Student: The target is a bacterial nucleotidyltransferase family protein: MEKKQSDLCLEILRRFHAAGILDDLILIGSWCVYFYQDYFAGVPYIDQAAIKTRDIDFLIDAPSKIRHNVSIPEILKDLGFVTIYKGTKGYIKLDHPELILEFLVPEKGKGVDKPVPLPKLGVNAVALRFLSFLSGNTIKVEVENFSVTLPHPVNFALHKLIIFQCRFREGKAIKDRNTAVEILKALIKKGDVDILLQIFNSMIPKWQKKVIKGLEEAKEKDILNILDRDKS

The starting nanobody is: QVQLVESGGGLVQAGGSLRLSCAASGSISSLDVMGWYRQAPGKQRELVAAIFSDGQINYGDFVKGRFTISRGNAKNTVYLQMNSLSVEDTAVYYCAAVRVNPGGTVKVYWGQGTQVTVSS

Predicted complex (target, then binder):
């Protein structure tokens, strides 16, 4: 089951690469934890067998910069993906028994619950707040003969510490918090403390306070002490 | 474009020792990390030991001082000295190397693995 999911995820990425659109996409969400294992090679890291999700989320930070005109539904059709239109607003998801694809863009201004058209990709996107933070620092992980763009693990973990406080389901919120803590611990063991401090100190005070509160709830005194170093 | 060849695996009695070697070849001038992972049947791969280009060393929690990673003189070889072996150490041991390319892309290279079997 998990091997079937990872094989299908890799095939999606191969097809996006072959279509010339993979560089327009940032992989976000729980699948980042799977791909971060390469970034954290040589460091104790999260148990990959415990990662379970059907959701693959792609962030398009700059839709106007997409150069290729493709149809993602057509690219994936013979893999068994079916286009589903969700709700009365018609948000597109690409559904498969193993995986569900969704596309996201950063929300600009006041939130409007309407799909954002992505005509060059043949889909639409959900606009969500705070996604620009995930695209602000990225890494690439080489997969086969191409690379996947991910948020920097610092941005990913700090973002999760903020958003988990907005979840209504307590169990999922705790899982998101714990995942963020495990990534921060791996970053510290890897020696990425300077970049953690740089990115944390660059956040507006409101978001810094949310991060601190999340770590206090998790009782992470060592991480809190690190973030307090040279606080200006 | 990096090849990793493990050697030194085999059968050993509990309480015994083994030394694993990994030789890297190809485009090796800028490897950021070299190390060892292991995988027992039905279990997932886990970190055993890693040595970074700046000399930092990490061990898996289960090592508990029994294993030592070291680097060869030419920096293209890493060793894993394994002492006080127990049956729980039975696994395939994989050499790994990590490169961060100038564009920031991370690539991990794997060896084919060497079997370590500890008999009681």
């Amino acid at each position: 089951m998990e091997k079937k999911q990872s094989d299908l995820c890799l095939e999606i990425l191969r097809r996006f690469h072959a279509a010339g659109i993979l560089d327009d996409l940032i992989l976000i969400g729980s699948w980042c934890v799977y791909f971060y294992q390469d970034y954290f090679a040589g460091v104790p890291y999260i148990d990959q067998a415990a990662i379970k999700t059907r959701d693959i989320d792609f962030l398009i930070d700059a839709p106007s910069k997409i150069r290729h005109n493709v149809s993602i539904p057509e690219i994936l059709k013979d893999l068994g993906f079916v286009t589903i239109y969700k709700g009365t607003k018609g948000y597109i998801k690409l559904d498969h028994p193993e995986l569900i694809l969704e596309f996201l863009v950063p929300e600009k201004g006041k939130g409007v619950d309407k799909p954002v058209p992505l005509p060059k990709l043949g889909v639409n996107a959900v606009a969500l707040r705070f996604l620009s933070f995930l695209s602000g620092n990225t890494i690439k992980v080489e997969v086969e003969n191409f690379s996947v763009t991910l948020p920097h693990p610092v941005n990913f973990a700090l973002h999760k510490l903020i958003i988990f406080q907005c979840r209504f389901r307590e169990g999922k919120a705790i899982k998101d918090r714990n995942t963020a803590v495990e990534i921060l611990k791996a970053l510290i063991k890897k020696g990425d403390v300077d970049i953690l401090l740089q990115i944390f100190n660059s956040m507006i005070p409101k978001w810094q306070k949310k991060v601190i509160k999340g770590l206090e709830e998790a009782k992470e005194k060592d991480i809190l002490n690190i973030l307090d170093r040279d606080k200006s | 474009q990096v090849q990793l060849v493990e050697s030194g695996g085999g059968l050993v009695q509990a309480g015994g020792s083994l030394r694993l070697s990994c030789a890297a070849s190809g485009s090796i001038s800028s490897l950021d990390v070299m190390g060892w992972y292991r995988q027992a049947p039905g279990k997932q791969r886990e970190l055993v030991a890693a040595i970074f280009s700046d000399g930092q060393i990490n061990y898996g929690d289960f090592v508990k001082g029994r294993f030592t990673i070291s680097r060869g003189n030419a920096k293209n070889t890493v060793y894993l000295q394994m002492n006080s072996l127990s049956v729980e150490d039975t696994a395939v041991y994989y050499c790994a190397a990590v490169r961060v390319n100038p564009g920031g892309t991370v690539k991990v290279y794997w060896g084919q693995g060497t079997q370590v079997t500890v008999s009681s």

All structures here are modeled, so every effect on binding is a prediction rather than a measurement.

Numbering sequentially along each chain, binder V108 in CDR3 rests against target D38. Does V108T make this a better binder?

Tutor: No, it is predicted to be a worse one. Threonine only grazes target D38 and A41, although binder V98 and V106 gain contacts. Trading a methyl for a hydroxyl probably costs useful nonpolar packing, so valine stays.

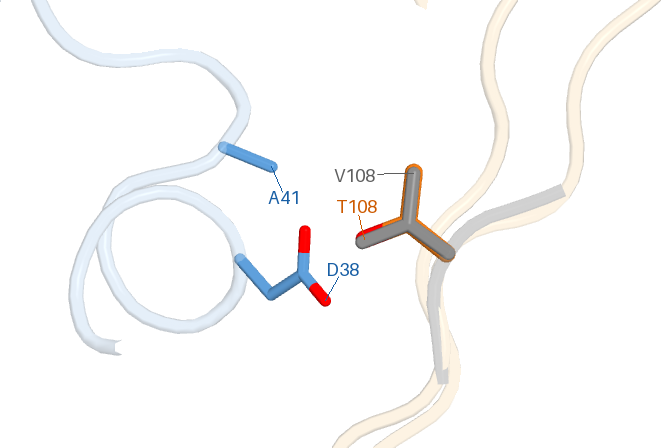
V108T beside target D38 and A41, with the old side chain gray, the new one orange and target residues blue. Each close-up shows one of several predicted models, with close polar atoms joined by dashes; only those that persist from model to model count as bonds in the text.

Student: Binder V98, also in CDR3, just brushes target A41. Is V98Q likely to gain or lose affinity?

Tutor: Likely to gain a great deal, and it becomes the running best. Glutamine lies against target A41 and hydrogen-bonds to the backbone of helix residues D38 and Y39, while binder V106 gains contact with target D38. The longer side chain apparently brings its amide to backbone groups that valine cannot engage.

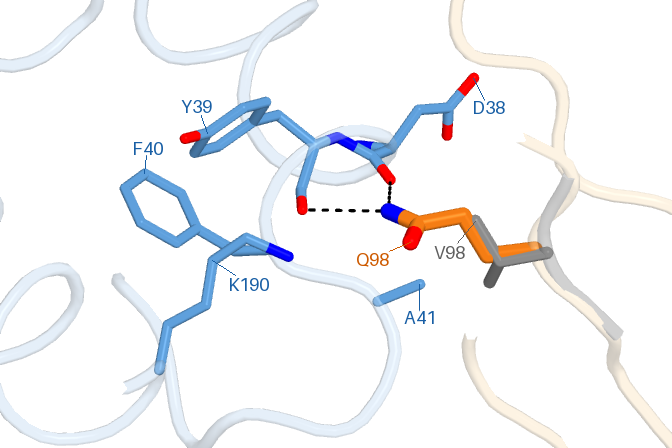
V98Q with target D38, Y39, F40, A41 and K190.

Student: Would V108K, replacing the valine against target D38, leave binding any different from the running best?

Tutor: Yes, predicted binding is far weaker. Lysine forms a salt bridge with target D38 and touches A41, as binder V33 now does too. The charge pair may not repay the cost of desolvating and ordering a long side chain where compact valine fits.

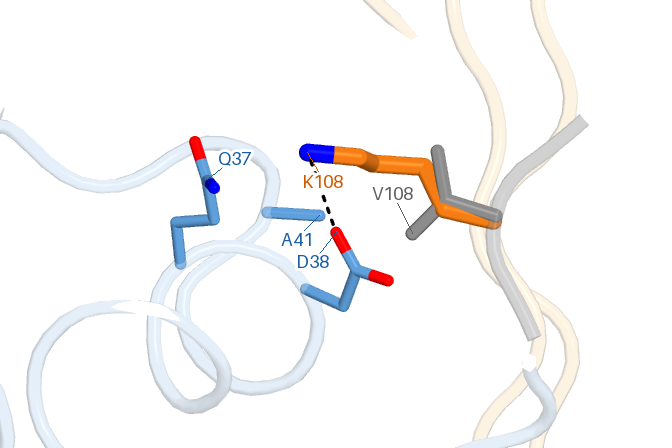
V108K with target Q37, D38 and A41.

Student: In CDR2, binder N58 hydrogen-bonds to the backbone of target G42. Does N58Y improve the binder?

Tutor: No, it is predicted to be far worse, with no reliable binding pose. Tyrosine plausibly loses the hydrogen bond and crowds this target loop.

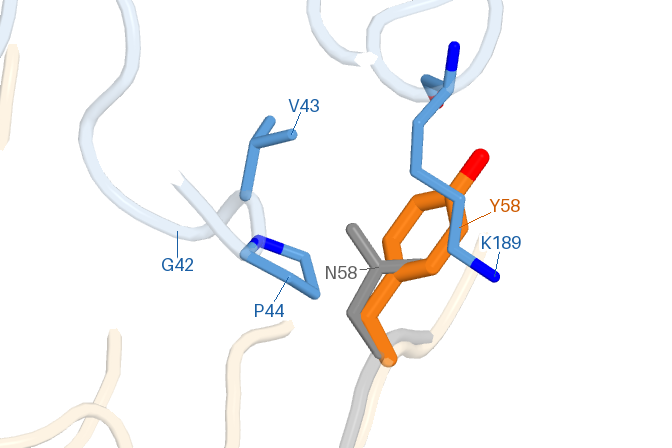
N58Y laid onto the earlier design's pose, with target G42, V43, P44 and K189.

Student: Binder K107 in CDR3 lies along target E142, forming a salt bridge. Should K107H gain or lose affinity?

Tutor: It is expected to lose a lot. Histidine still touches that strand residue and hydrogen-bonds to it, and binder V33 meets target A41. Being mostly uncharged, though, histidine probably cannot match lysine's attraction to the glutamate.

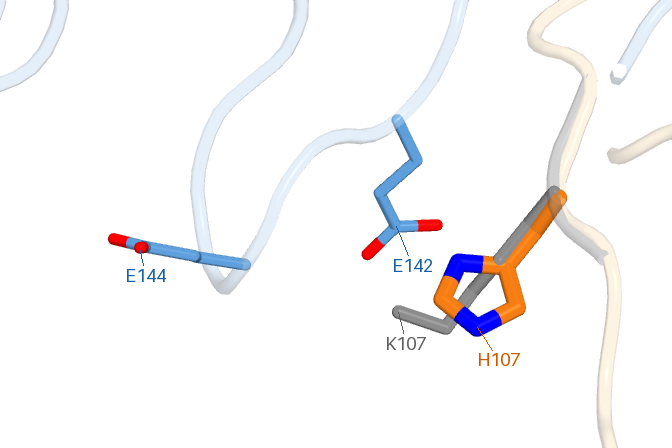
K107H with target E142 and E144.

Student: Nearby, binder T105 sits against target K140 and E142. Would the T105E variant bind any differently?

Tutor: Yes, much more weakly in the model. The pose shifts, the new glutamate finds no lasting contact, and binder V106 loses target D38. Repulsion from target E142 is a possible cause.

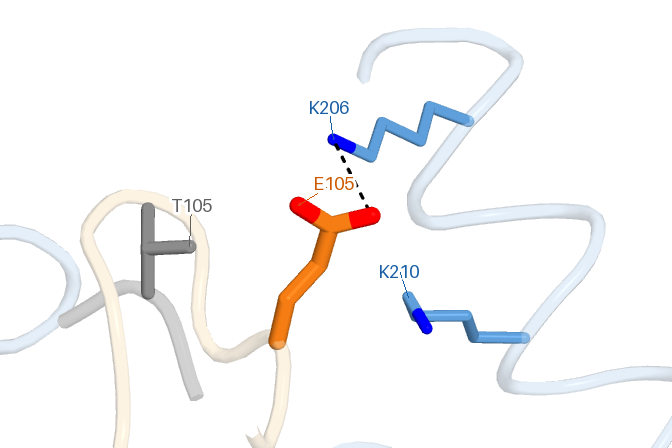
T105E with target K206 and K210, the old binder laid onto the new pose.

Student: Binder A50 in CDR2 nestles against target G42. Does A50N make a better binder?

Tutor: No, a far worse one is predicted, and its placement on the target is uncertain. There may be room for little more than a methyl group so close to the loop.

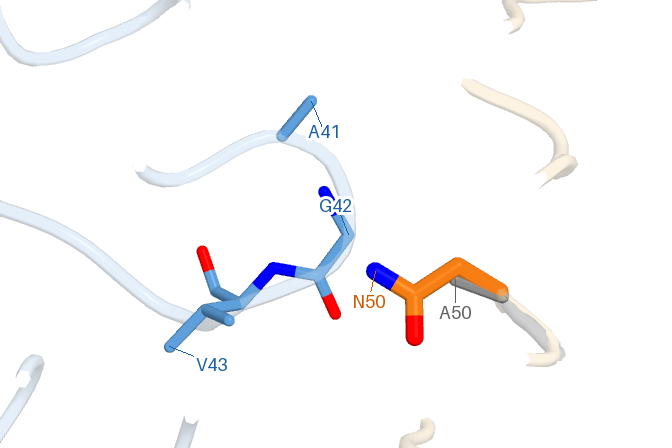
A50N laid onto the earlier design's pose, with target A41, G42 and V43.

Student: K107N replaces the lysine paired with target E142. Is affinity likely to rise or fall?

Tutor: Likely to fall sharply. No dependable pose emerges, so the new contacts are unknown. Like histidine, asparagine lacks lysine's reach and full positive charge, which suggests those matter here.

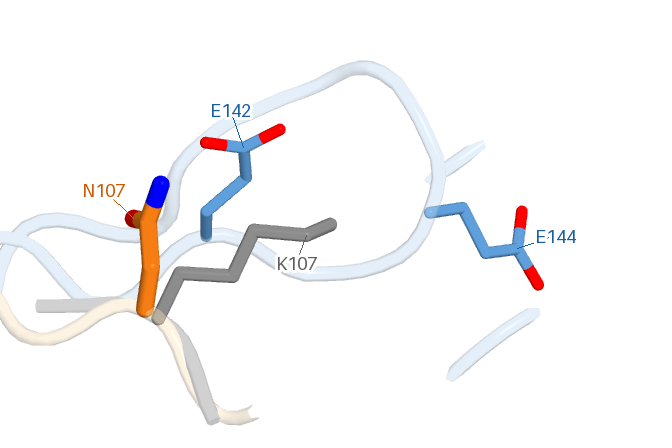
K107N laid onto the earlier design's pose, with target E142 and E144.

Student: Binder V33 in CDR1 only skims target A41 and G42. Would V33Y change binding?

Tutor: Yes, it is computed to be far weaker. Tyrosine makes fuller contact with both target residues, so the contacts do not explain the loss.

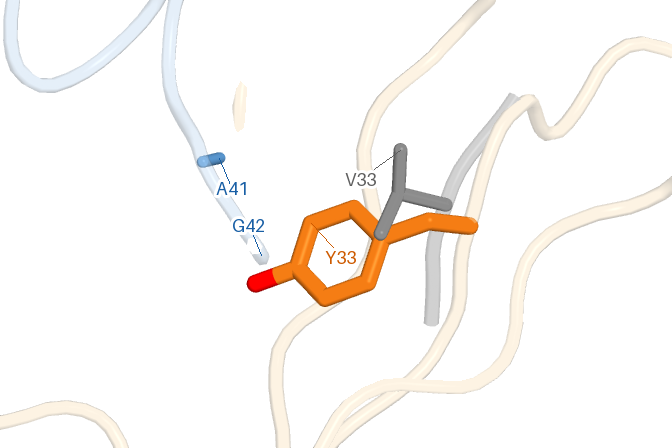
V33Y with target A41 and G42.

Student: Binder G103 in CDR3 has no consistent contact with the target. Does G103Q make the binder better?

Tutor: Yes, it is predicted to, and the replacement joins V98Q in the running best. Glutamine makes no consistent contact either, but binder R99 gains a salt bridge with target E142. Replacing flexible glycine may favor a loop shape that presents the arginine.

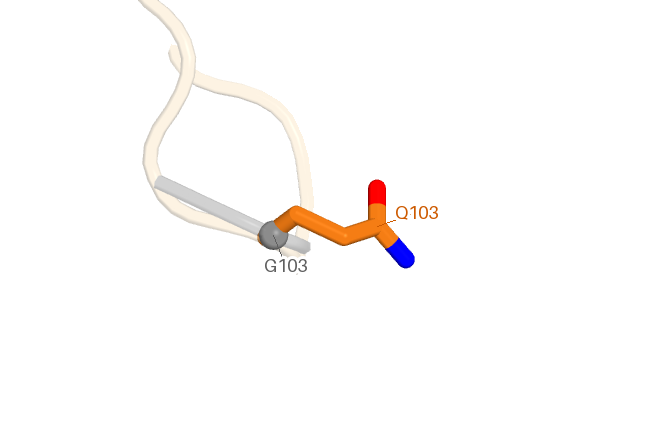
G103Q, with no target residue close enough to be drawn.

Student: Back at the valine touching target D38, is V108N likely to gain or lose affinity?

Tutor: Likely to lose heavily. Asparagine hydrogen-bonds to the backbone of target D38, and binder Q98 to target K190. However, binder R99 and T105 lose target E142, and binder F52 loses target V43. Together with threonine and lysine, this suggests the position prefers a nonpolar side chain.

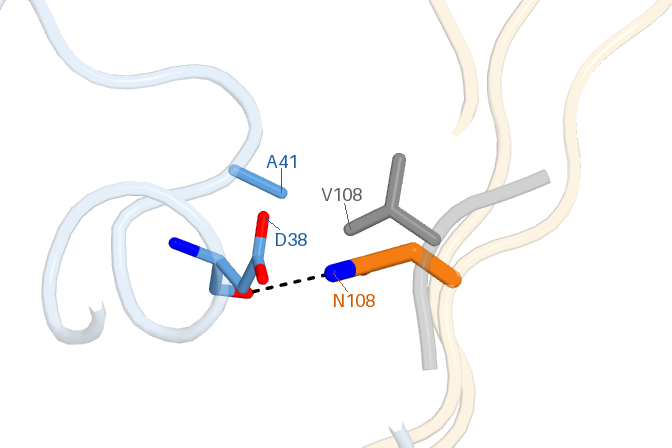
V108N with target D38 and A41.

Student: N58W replaces the asparagine bonded to the backbone of target G42. Would it bind differently from the running best?

Tutor: Yes, far more weakly by prediction, with no trustworthy pose. As with tyrosine, a bulky ring seems a poor substitute for a small amide beside the target backbone.

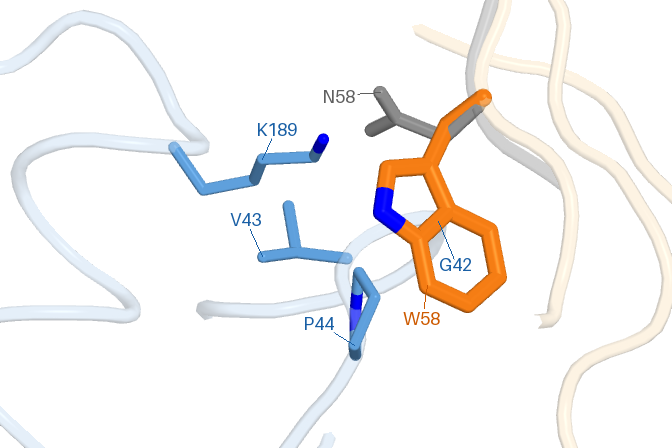
N58W laid onto the earlier design's pose, with target G42, V43, P44 and K189.

Student: Binder F52 in CDR2 leans on target G42 and V43. Does F52T give a better binder?

Tutor: No, the prediction is about the same, and phenylalanine stays. Threonine keeps no stable contact, while binder N58 now touches target K189. Either the ring contributes little or the new contact compensates.

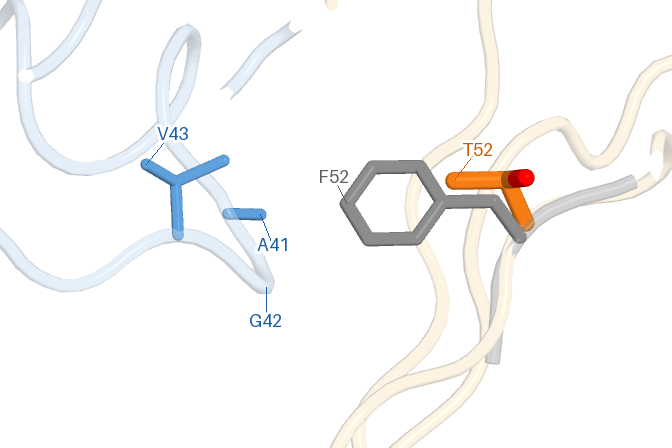
F52T with target A41, G42 and V43.

Student: Binder Q98 touches target A41 and hydrogen-bonds to the backbone of D38 and Y39. Is Q98D likely to gain or lose affinity?

Tutor: Likely to lose a great deal, and the variant cannot be placed with confidence. Aspartate is shorter, has no side-chain hydrogen-bond donor and may be repelled by target D38.

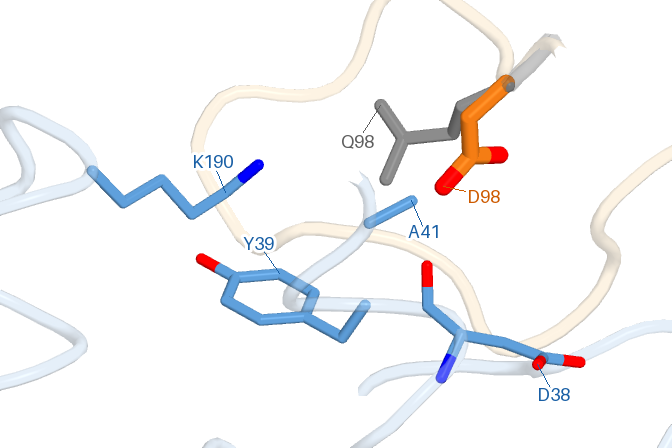
Q98D laid onto the earlier design's pose, with target D38, Y39, A41 and K190.

Student: Which design is best after these rounds?

Tutor: V98Q/G103Q, which has a confidently modeled interface and is predicted to bind far better than the start: QVQLVESGGGLVQAGGSLRLSCAASGSISSLDVMGWYRQAPGKQRELVAAIFSDGQINYGDFVKGRFTISRGNAKNTVYLQMNSLSVEDTAVYYCAAQRVNPQGTVKVYWGQGTQVTVSS

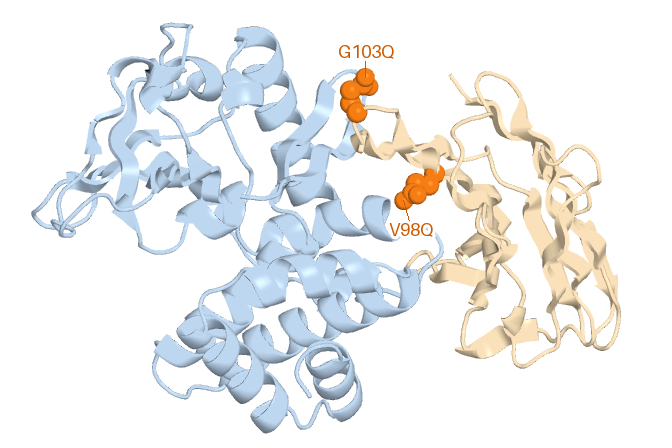
The whole final complex, with the target pale blue, the binder pale orange and the V98Q/G103Q side chains as orange spheres.

Student: What does this target want from a binder?

Tutor: At the target's D38 and Y39 helix, the predictions favor glutamine at binder position 98 to reach the backbone, and compact, nonpolar valine at 108. Along the strand carrying target K140 and E142, they favor binder T105 for packing, V106 for backbone pairing, and positive K107 and R99, the latter perhaps helped indirectly by Q103.

Around target G42, they favor small binder residues: alanine at 50 and hydrogen-bonding asparagine at 58. The binder's framework Y37 and L47 also meet this loop but are untested, while position 52 tolerates threonine.

They argue against aromatic rings at binder positions 33 and 58, acids at 98 and 105, polar replacements at 50 and 108, and losing the charge at 107. An added salt bridge or hydrogen bond has to be weighed against what it displaces.